Scientist: The target is a DUF982 domain-containing protein: MNEIIDVKFKMLWNAPVCVAVGGRFTSLVNGPEDAIHFLSVRWPSERGSYYVEAKEKCLAAVSHRATLEAAREAFVMACLEARLIPDDGYVW

The starting binder is a nanobody, numbered sequentially along its chain: QLQLVESGGGLVQAGGSLRLSCTASGSTEHQGWFRQGPGKEREFVAVINWENGRKYYVDSVKGRFTISRDNAKNTLYLQMNSLKSEDTAVYYCAASHGKKIRFPYWGKGTRVTVSS

Predicted structure:
Amino acid sequence: MNEIIDVKFKMLWNAPVCVAVGGRFTSLVNGPEDAIHFLSVRWPSERGSYYVEAKEKCLAAVSHRATLEAAREAFVMACLEARLIPDDGYVW
Amino acid sequence: QLQLVESGGGLVQAGGSLRLSCTASGSTEHQGWFRQGPGKEREFVAVINWENGRKYYVDSVKGRFTISRDNAKNTLYLQMNSLKSEDTAVYYCAASHGKKIRFPYWGKGTRVTVSS
């Protein structure tokens, strides 16, 4: 299919965050835009202080007001708070 | 492979203090303390990122617990003050390599019991 692709610069983390819901791996979150979607639409848990920080930091990263690494770290902390990181400590 | 050994657990009265230690066999970039109380899921307690010096605490322990490290001894500490019965758990030291905050390396745990 030869069409003009609407190229938006999607911001990507060097390493995605692997998210496990209900103890099962469910998705890879590849950057702050993916994270905002997951936080806003797919968040399965109570929303604590790290949830709030992650949403703010990921929004700031999309607006170039925070670094990608700061947003990733904030999102990982929200996932730790919500127990969305696999218990075995490994991600494939 | 990285090995982690916890110590410092025990029985303590509510309002008391304990200091947990975790000695690592090699270098780490992220380290943390997790705990699992009776009949509960394991939860993060405190995490430190050595690259930027940032420390993170679960809300229920903020102001009471302090994570720190002695680099010369390659030992991670958790100072636990104003202990509550809800802090009763097995405490685990965990560590990672690289810039990811994931914890593939875990110790065997040290038990903390807080009595009323």

All structures and binding outcomes here are computed predictions, with nothing measured in an assay.

In the first trial, what are the binder mutations K99W, K100D and F103H likely to do to binding?

Colleague: Likely diminish it. Neither lysine has a steady contact to lose. D100 now rests on target A15, H103 lies against target Y90, and W99 only grazes the surface. The pose shifts, adding contacts with target W92 and R83 while binder F44 leaves target E81. With those gains, the contacts don't explain the decline.

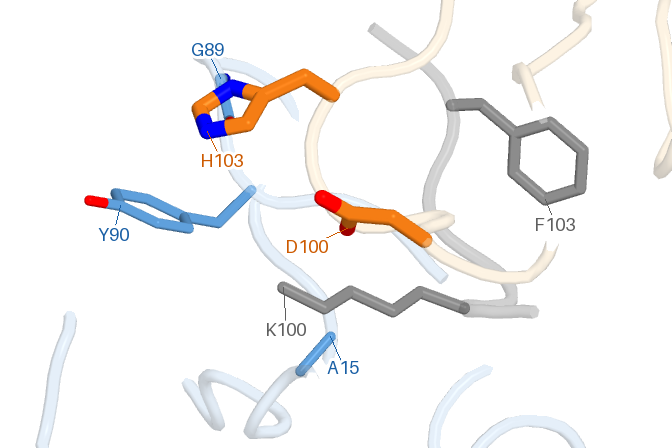
Binder F103H and K100D near target A15, G89 and Y90, with old side chains gray, new ones orange and target residues blue. The close-ups each come from a single predicted structure, whose polar contacts are dashed; the text goes by what most predictions agree on, which may be fewer bonds.

Scientist: Will the target be bound less tightly after R54Q and F103W?

Colleague: No, about equally tightly, by prediction. Binder position 54 skims target E73 either way, and the larger ring at 103 trades a brush with target G89 for faint contact with L80 and D87. The starting design remains the incumbent, our best so far.

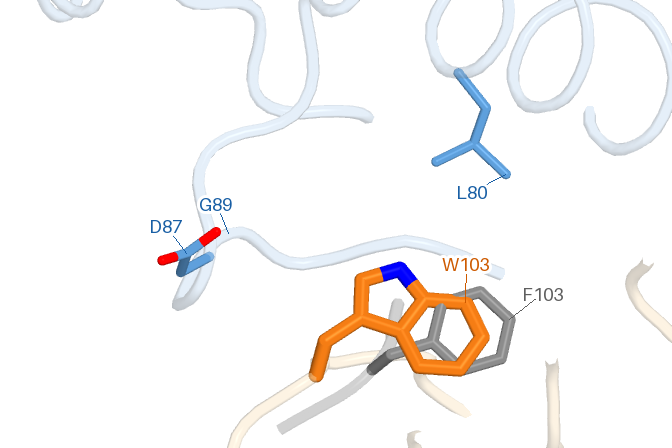
Binder F103W with target L80, D87 and G89.

Scientist: If N49V, R54G, I101L and R102K went into the binder, would the complex be more or less stable?

Colleague: Far less stable in the prediction, with no reliable placement of the binder. Its N49 hydrogen-bonds to target E73 in the incumbent, which a valine side chain cannot do. The other three positions hardly touch the target, so I suspect N49V, though it isn't isolated.

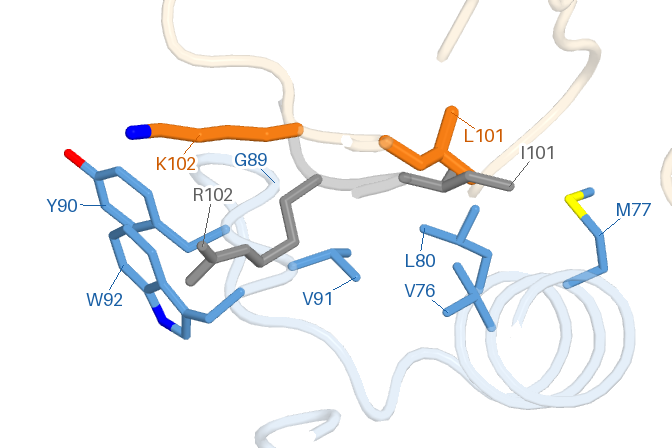
Binder I101L and R102K with target V76, M77, L80 and G89 through W92.

Scientist: I'm curious whether R54I and F103V leave the target bound more firmly than the incumbent does.

Colleague: No, less firmly, as modelled, and the pose becomes uncertain. Binder R54 and F103 make only glancing contact with target E73 and G89 respectively, so the old contacts offer little explanation.

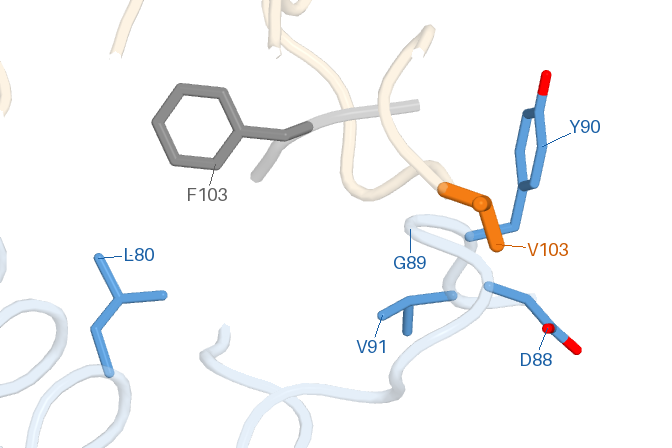
Binder F103V, overlaid on the incumbent's pose, with target L80 and D88 through V91.

Scientist: What are N52Q, R102I, F103L and P104H likely to do to binding?

Colleague: Likely next to nothing. The binder loses N52's hydrogen bond to target E73 and E41's salt bridge to target R83, while I102 settles against target V91, which the arginine only brushes. L103 stays marginal and H104 finds no lasting partner. The new hydrophobic contact may offset the polar losses. The incumbent stays.

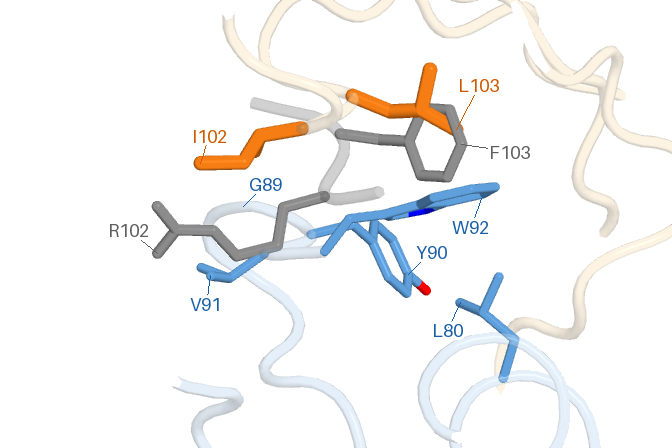
Binder R102I and F103L with target L80 and G89 through W92.

Scientist: Will the target be bound less tightly after N49R and Y56M?

Colleague: Yes, the prediction is much less tightly, without a dependable pose. Both original residues hydrogen-bond to target E73, and the tyrosine also lies against target Y50, E73 and M77. Methionine has neither ring nor hydroxyl. Arginine could pair with a glutamate in principle, but may be too long for this spot.

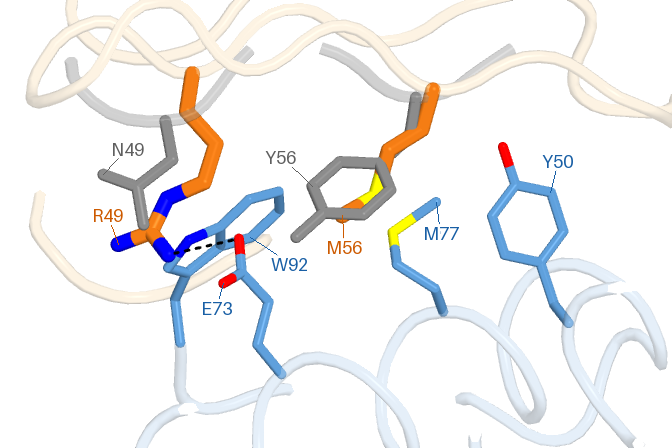
Binder Y56M and N49R with target Y50, E73, M77 and W92.

Scientist: With E51R and P104S in the binder, would the complex be more or less stable?

Colleague: More stable, as computed, and both mutations carry forward. Neither position touches the target consistently before or after, so direct contacts don't explain it. Reversing a charge might suit the target's acidic residues, or removing proline might let the loop adjust, but those are guesses.

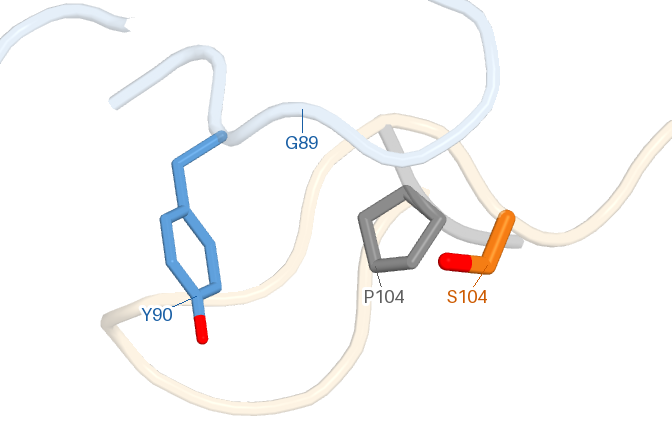
Binder P104S with target G89 and Y90.

Scientist: Do Y56W, I101L, R102S and F103R leave the target bound more firmly than this new incumbent does?

Colleague: No, the expected hold is less firm. Binder W56 still meets target Y50, E73 and M77, but lacks the tyrosine's hydrogen bond to E73 and its contact with W92. In this incumbent, R102 lies along target D88, G89 and Y90, and F103 against target V91. Their replacements, like L101, only skim the target in a shifted pose. Either set of losses could matter.

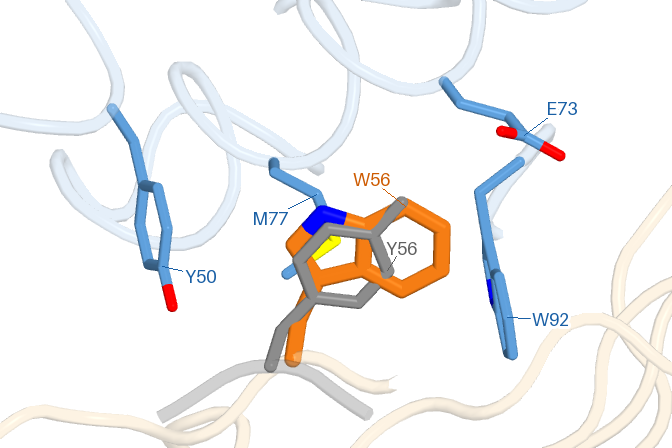
Binder Y56W with target Y50, E73, M77 and W92.

Scientist: What's the likely effect of N52S, Y56R and R102Q on binding?

Colleague: It likely weakens. Binder R56 forms salt bridges with target E53 and E73, binder R54 also pairs with E73, and Q102 hydrogen-bonds to the target backbone at G89 and Y90. However, binder positions 49 and 52 lose their hydrogen bonds to E73. Perhaps that glutamate is better served by well-placed neutral donors than by added positive charge.

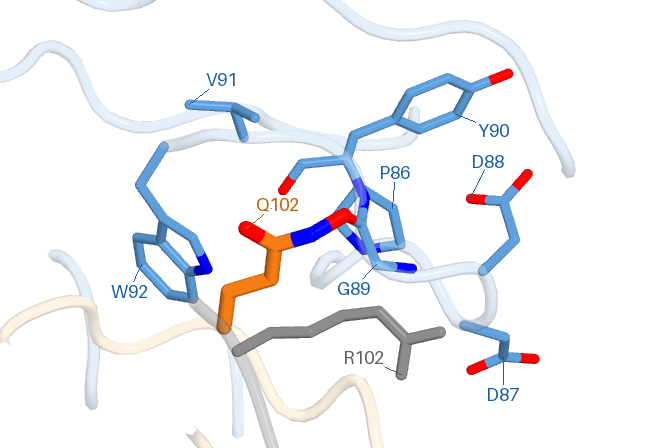
Binder R102Q with target P86 through W92.

Scientist: Will the target be held less tightly after H30M, V47D, Y56W and K100V?

Colleague: Yes, far less tightly by prediction, and no trustworthy pose emerges. In the incumbent, H30, V47 and Y56 all touch target W92, and K100 touches target Y90. V47 also sits against target M77, so aspartate would put a charge in hydrophobic surroundings. That is plausibly costly, as is losing the hydroxyl of Y56.

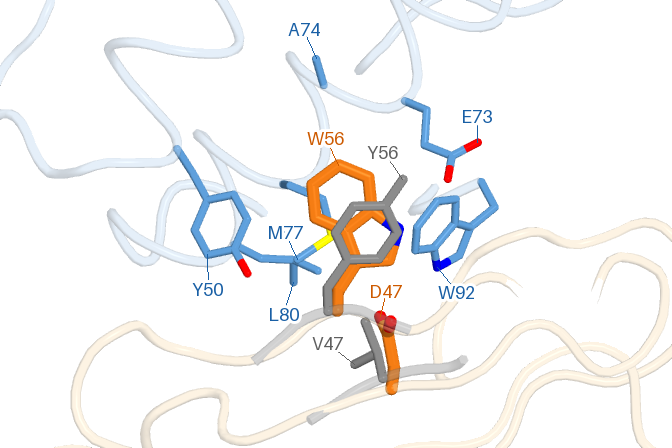
Binder Y56W and V47D, overlaid on the incumbent's pose, with target Y50, E73, M77 and W92.

Scientist: If E29Y, H30Y and R102P went in, would the complex be more or less stable?

Colleague: More stable, as modelled, making this the incumbent. Binder H30 leans on target W92, whereas Y30 hydrogen-bonds to target E73 and lies against E73 and M77. Position 102 moves from target D88, G89 and Y90 to I85, a nonpolar partner for proline. Y29, like the glutamate, makes no stable contact. The pose shifts too, drawing binder F44 and V47 back from M77 and bringing F103 onto target L80, so the credit belongs to the set.

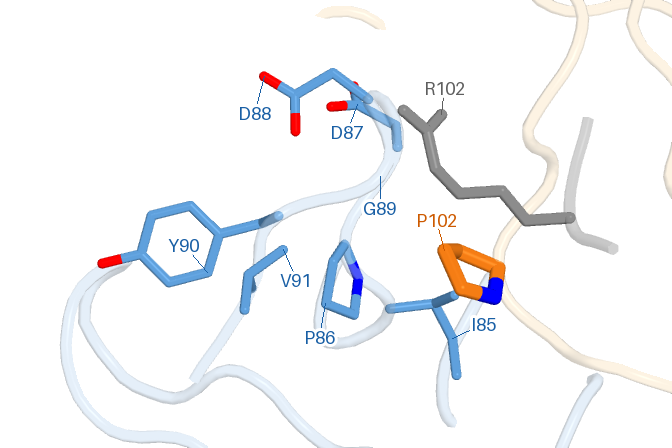
Binder R102P with target I85 through V91.

Scientist: I wonder whether V47Y, Y56V and I101L leave the target bound more firmly.

Colleague: No, much less firmly in the prediction, with the pose unresolved. Valine at binder position 56 cannot hydrogen-bond to target E73 and offers less surface to Y50 and M77. V47 lightly touches target M77 and L80, where tyrosine may be too bulky. I101 has no regular partner at this stage.

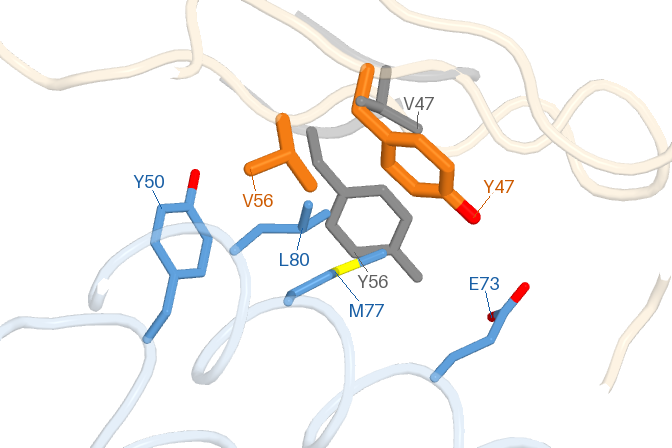
Binder Y56V and V47Y with target Y50, E73, M77 and L80.

Scientist: What are K100F and I101V likely to do to binding?

Colleague: Likely reduce it. Neither original residue holds a steady contact, and nor does V101. F100 gains packing against target P16, but binder E41 loses its salt bridge to target R83. That bridge also disappears in the fifth trial without a net cost, so it is an incomplete explanation.

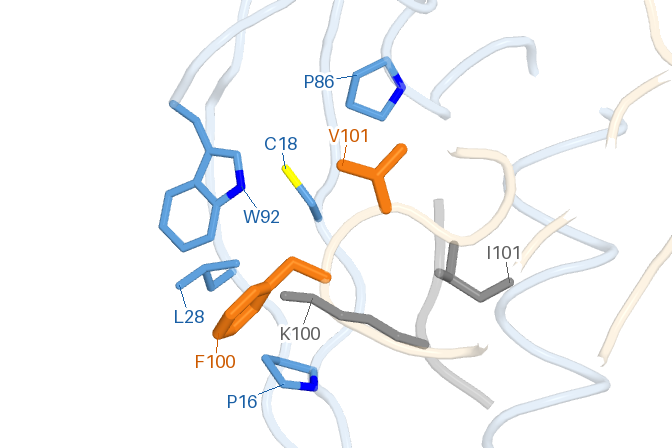
Binder K100F and I101V with target P16, C18, L28, P86 and W92.

Scientist: Will the target be bound less tightly after R54N, K99R, F103V and S104P?

Colleague: No, more tightly, as computed, and all four carry forward. Binder N54 hydrogen-bonds to target E73, which the arginine only grazes. Where K99 brushes target E69 and R72, R99 makes a salt bridge to E69, a hydrogen bond to N14 and packing with A15 and R72. It also has a backbone hydrogen bond with R72, despite their like charges. V103 adds target I85 to its L80 contact, and the restored P104 bonds backbone to backbone with target G89. F103V appears in an earlier losing trial and P104S in a winning one, so the shifted pose and accompanying mutations probably matter.

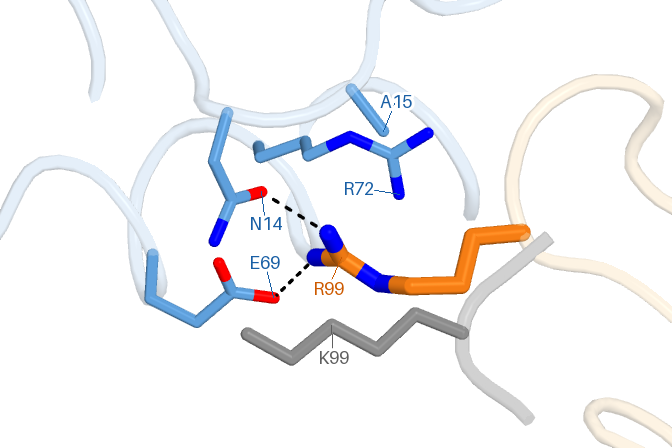
Binder K99R with target N14, A15, E69 and R72.

Scientist: Would Y56M, R99E and I101Q make the complex more or less stable?

Colleague: Far less stable, by prediction, with no convincing pose. Binder E99 would face target E69 with the same charge. I101 now nestles among target C18, P86, V91 and W92, a nonpolar patch that probably suits glutamine poorly. Y56M again removes a hydrogen bond to target E73. Any of these could contribute.

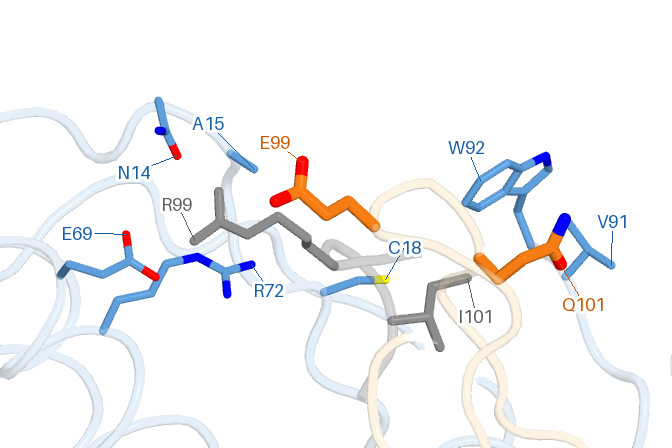
Binder R99E and I101Q, overlaid on the incumbent's pose, with target N14, C18, E69, R72, V91 and W92.

Scientist: Do T28S, I101V, V103F and P104D leave the target bound more firmly than the incumbent does?

Colleague: No, less firmly, as modelled. The shorter V101 keeps target C18 but loses P86, V91 and W92. Binder F103 keeps target L80 but loses I85, and D104 lacks the backbone bond to target G89. Position 28 has no steady contact either way. Elsewhere, binder N52 loses its bond to target E73, and gains at target E69 and R83 apparently fail to compensate.

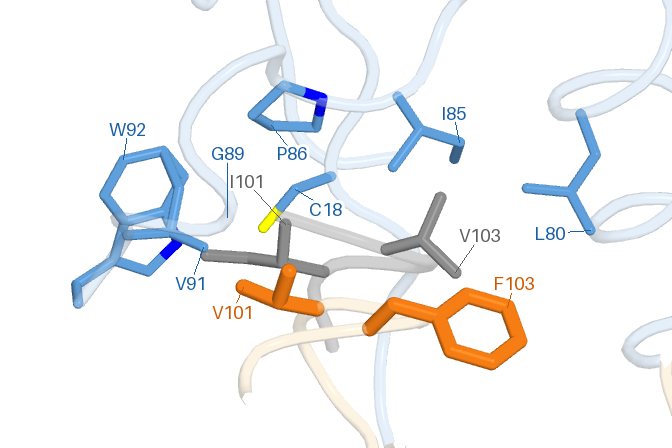
Binder I101V and V103F with target C18, L80, I85, P86, V91 and W92.

Scientist: Which design is best overall?

Colleague: The one from the fourteenth trial: QLQLVESGGGLVQAGGSLRLSCTASGSTYYQGWFRQGPGKEREFVAVINWRNGNKYYVDSVKGRFTISRDNAKNTLYLQMNSLKSEDTAVYYCAASHGRKIPVPYWGKGTRVTVSS

It carries E29Y, H30Y, E51R, R54N, K99R, R102P and F103V. It is predicted to bind far better than the start, with a confidently modelled interface.

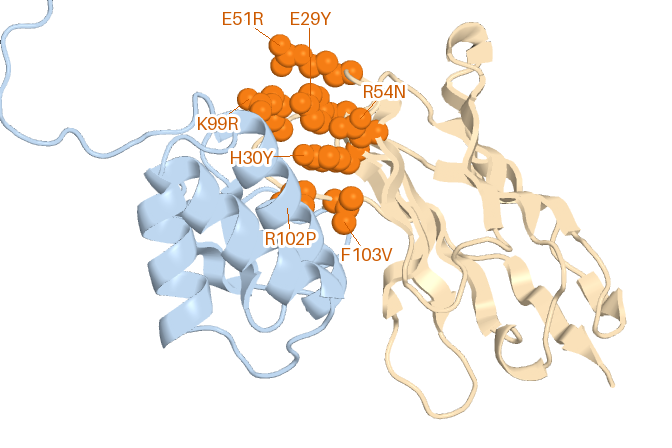
The final complex, target pale blue and binder pale orange, with side chains that differ from the start as orange spheres.

Scientist: What does this target want from a binder?

Colleague: The predictions favor neutral hydrogen-bond donors around target E73, supplied by binder Y30, N49, N52, N54 and Y56. Beside them, target V76, M77, L80 and I85 take nonpolar packing from binder Y30, F34, F44, V47, P102 and V103. In the final pose, they also favor isoleucine at 101 reaching target P86, V91 and W92, proline at 104 bonding to target G89, and matched charges: binder R99 with target E69, and binder E41 with target R83.

They disfavor replacing binder Y56, N49 or I101, putting charge or bulk at 47, and placing an acid at 99. Every trial containing such a mutation fares worse, although each changes several residues together, so these individual preferences remain inferences.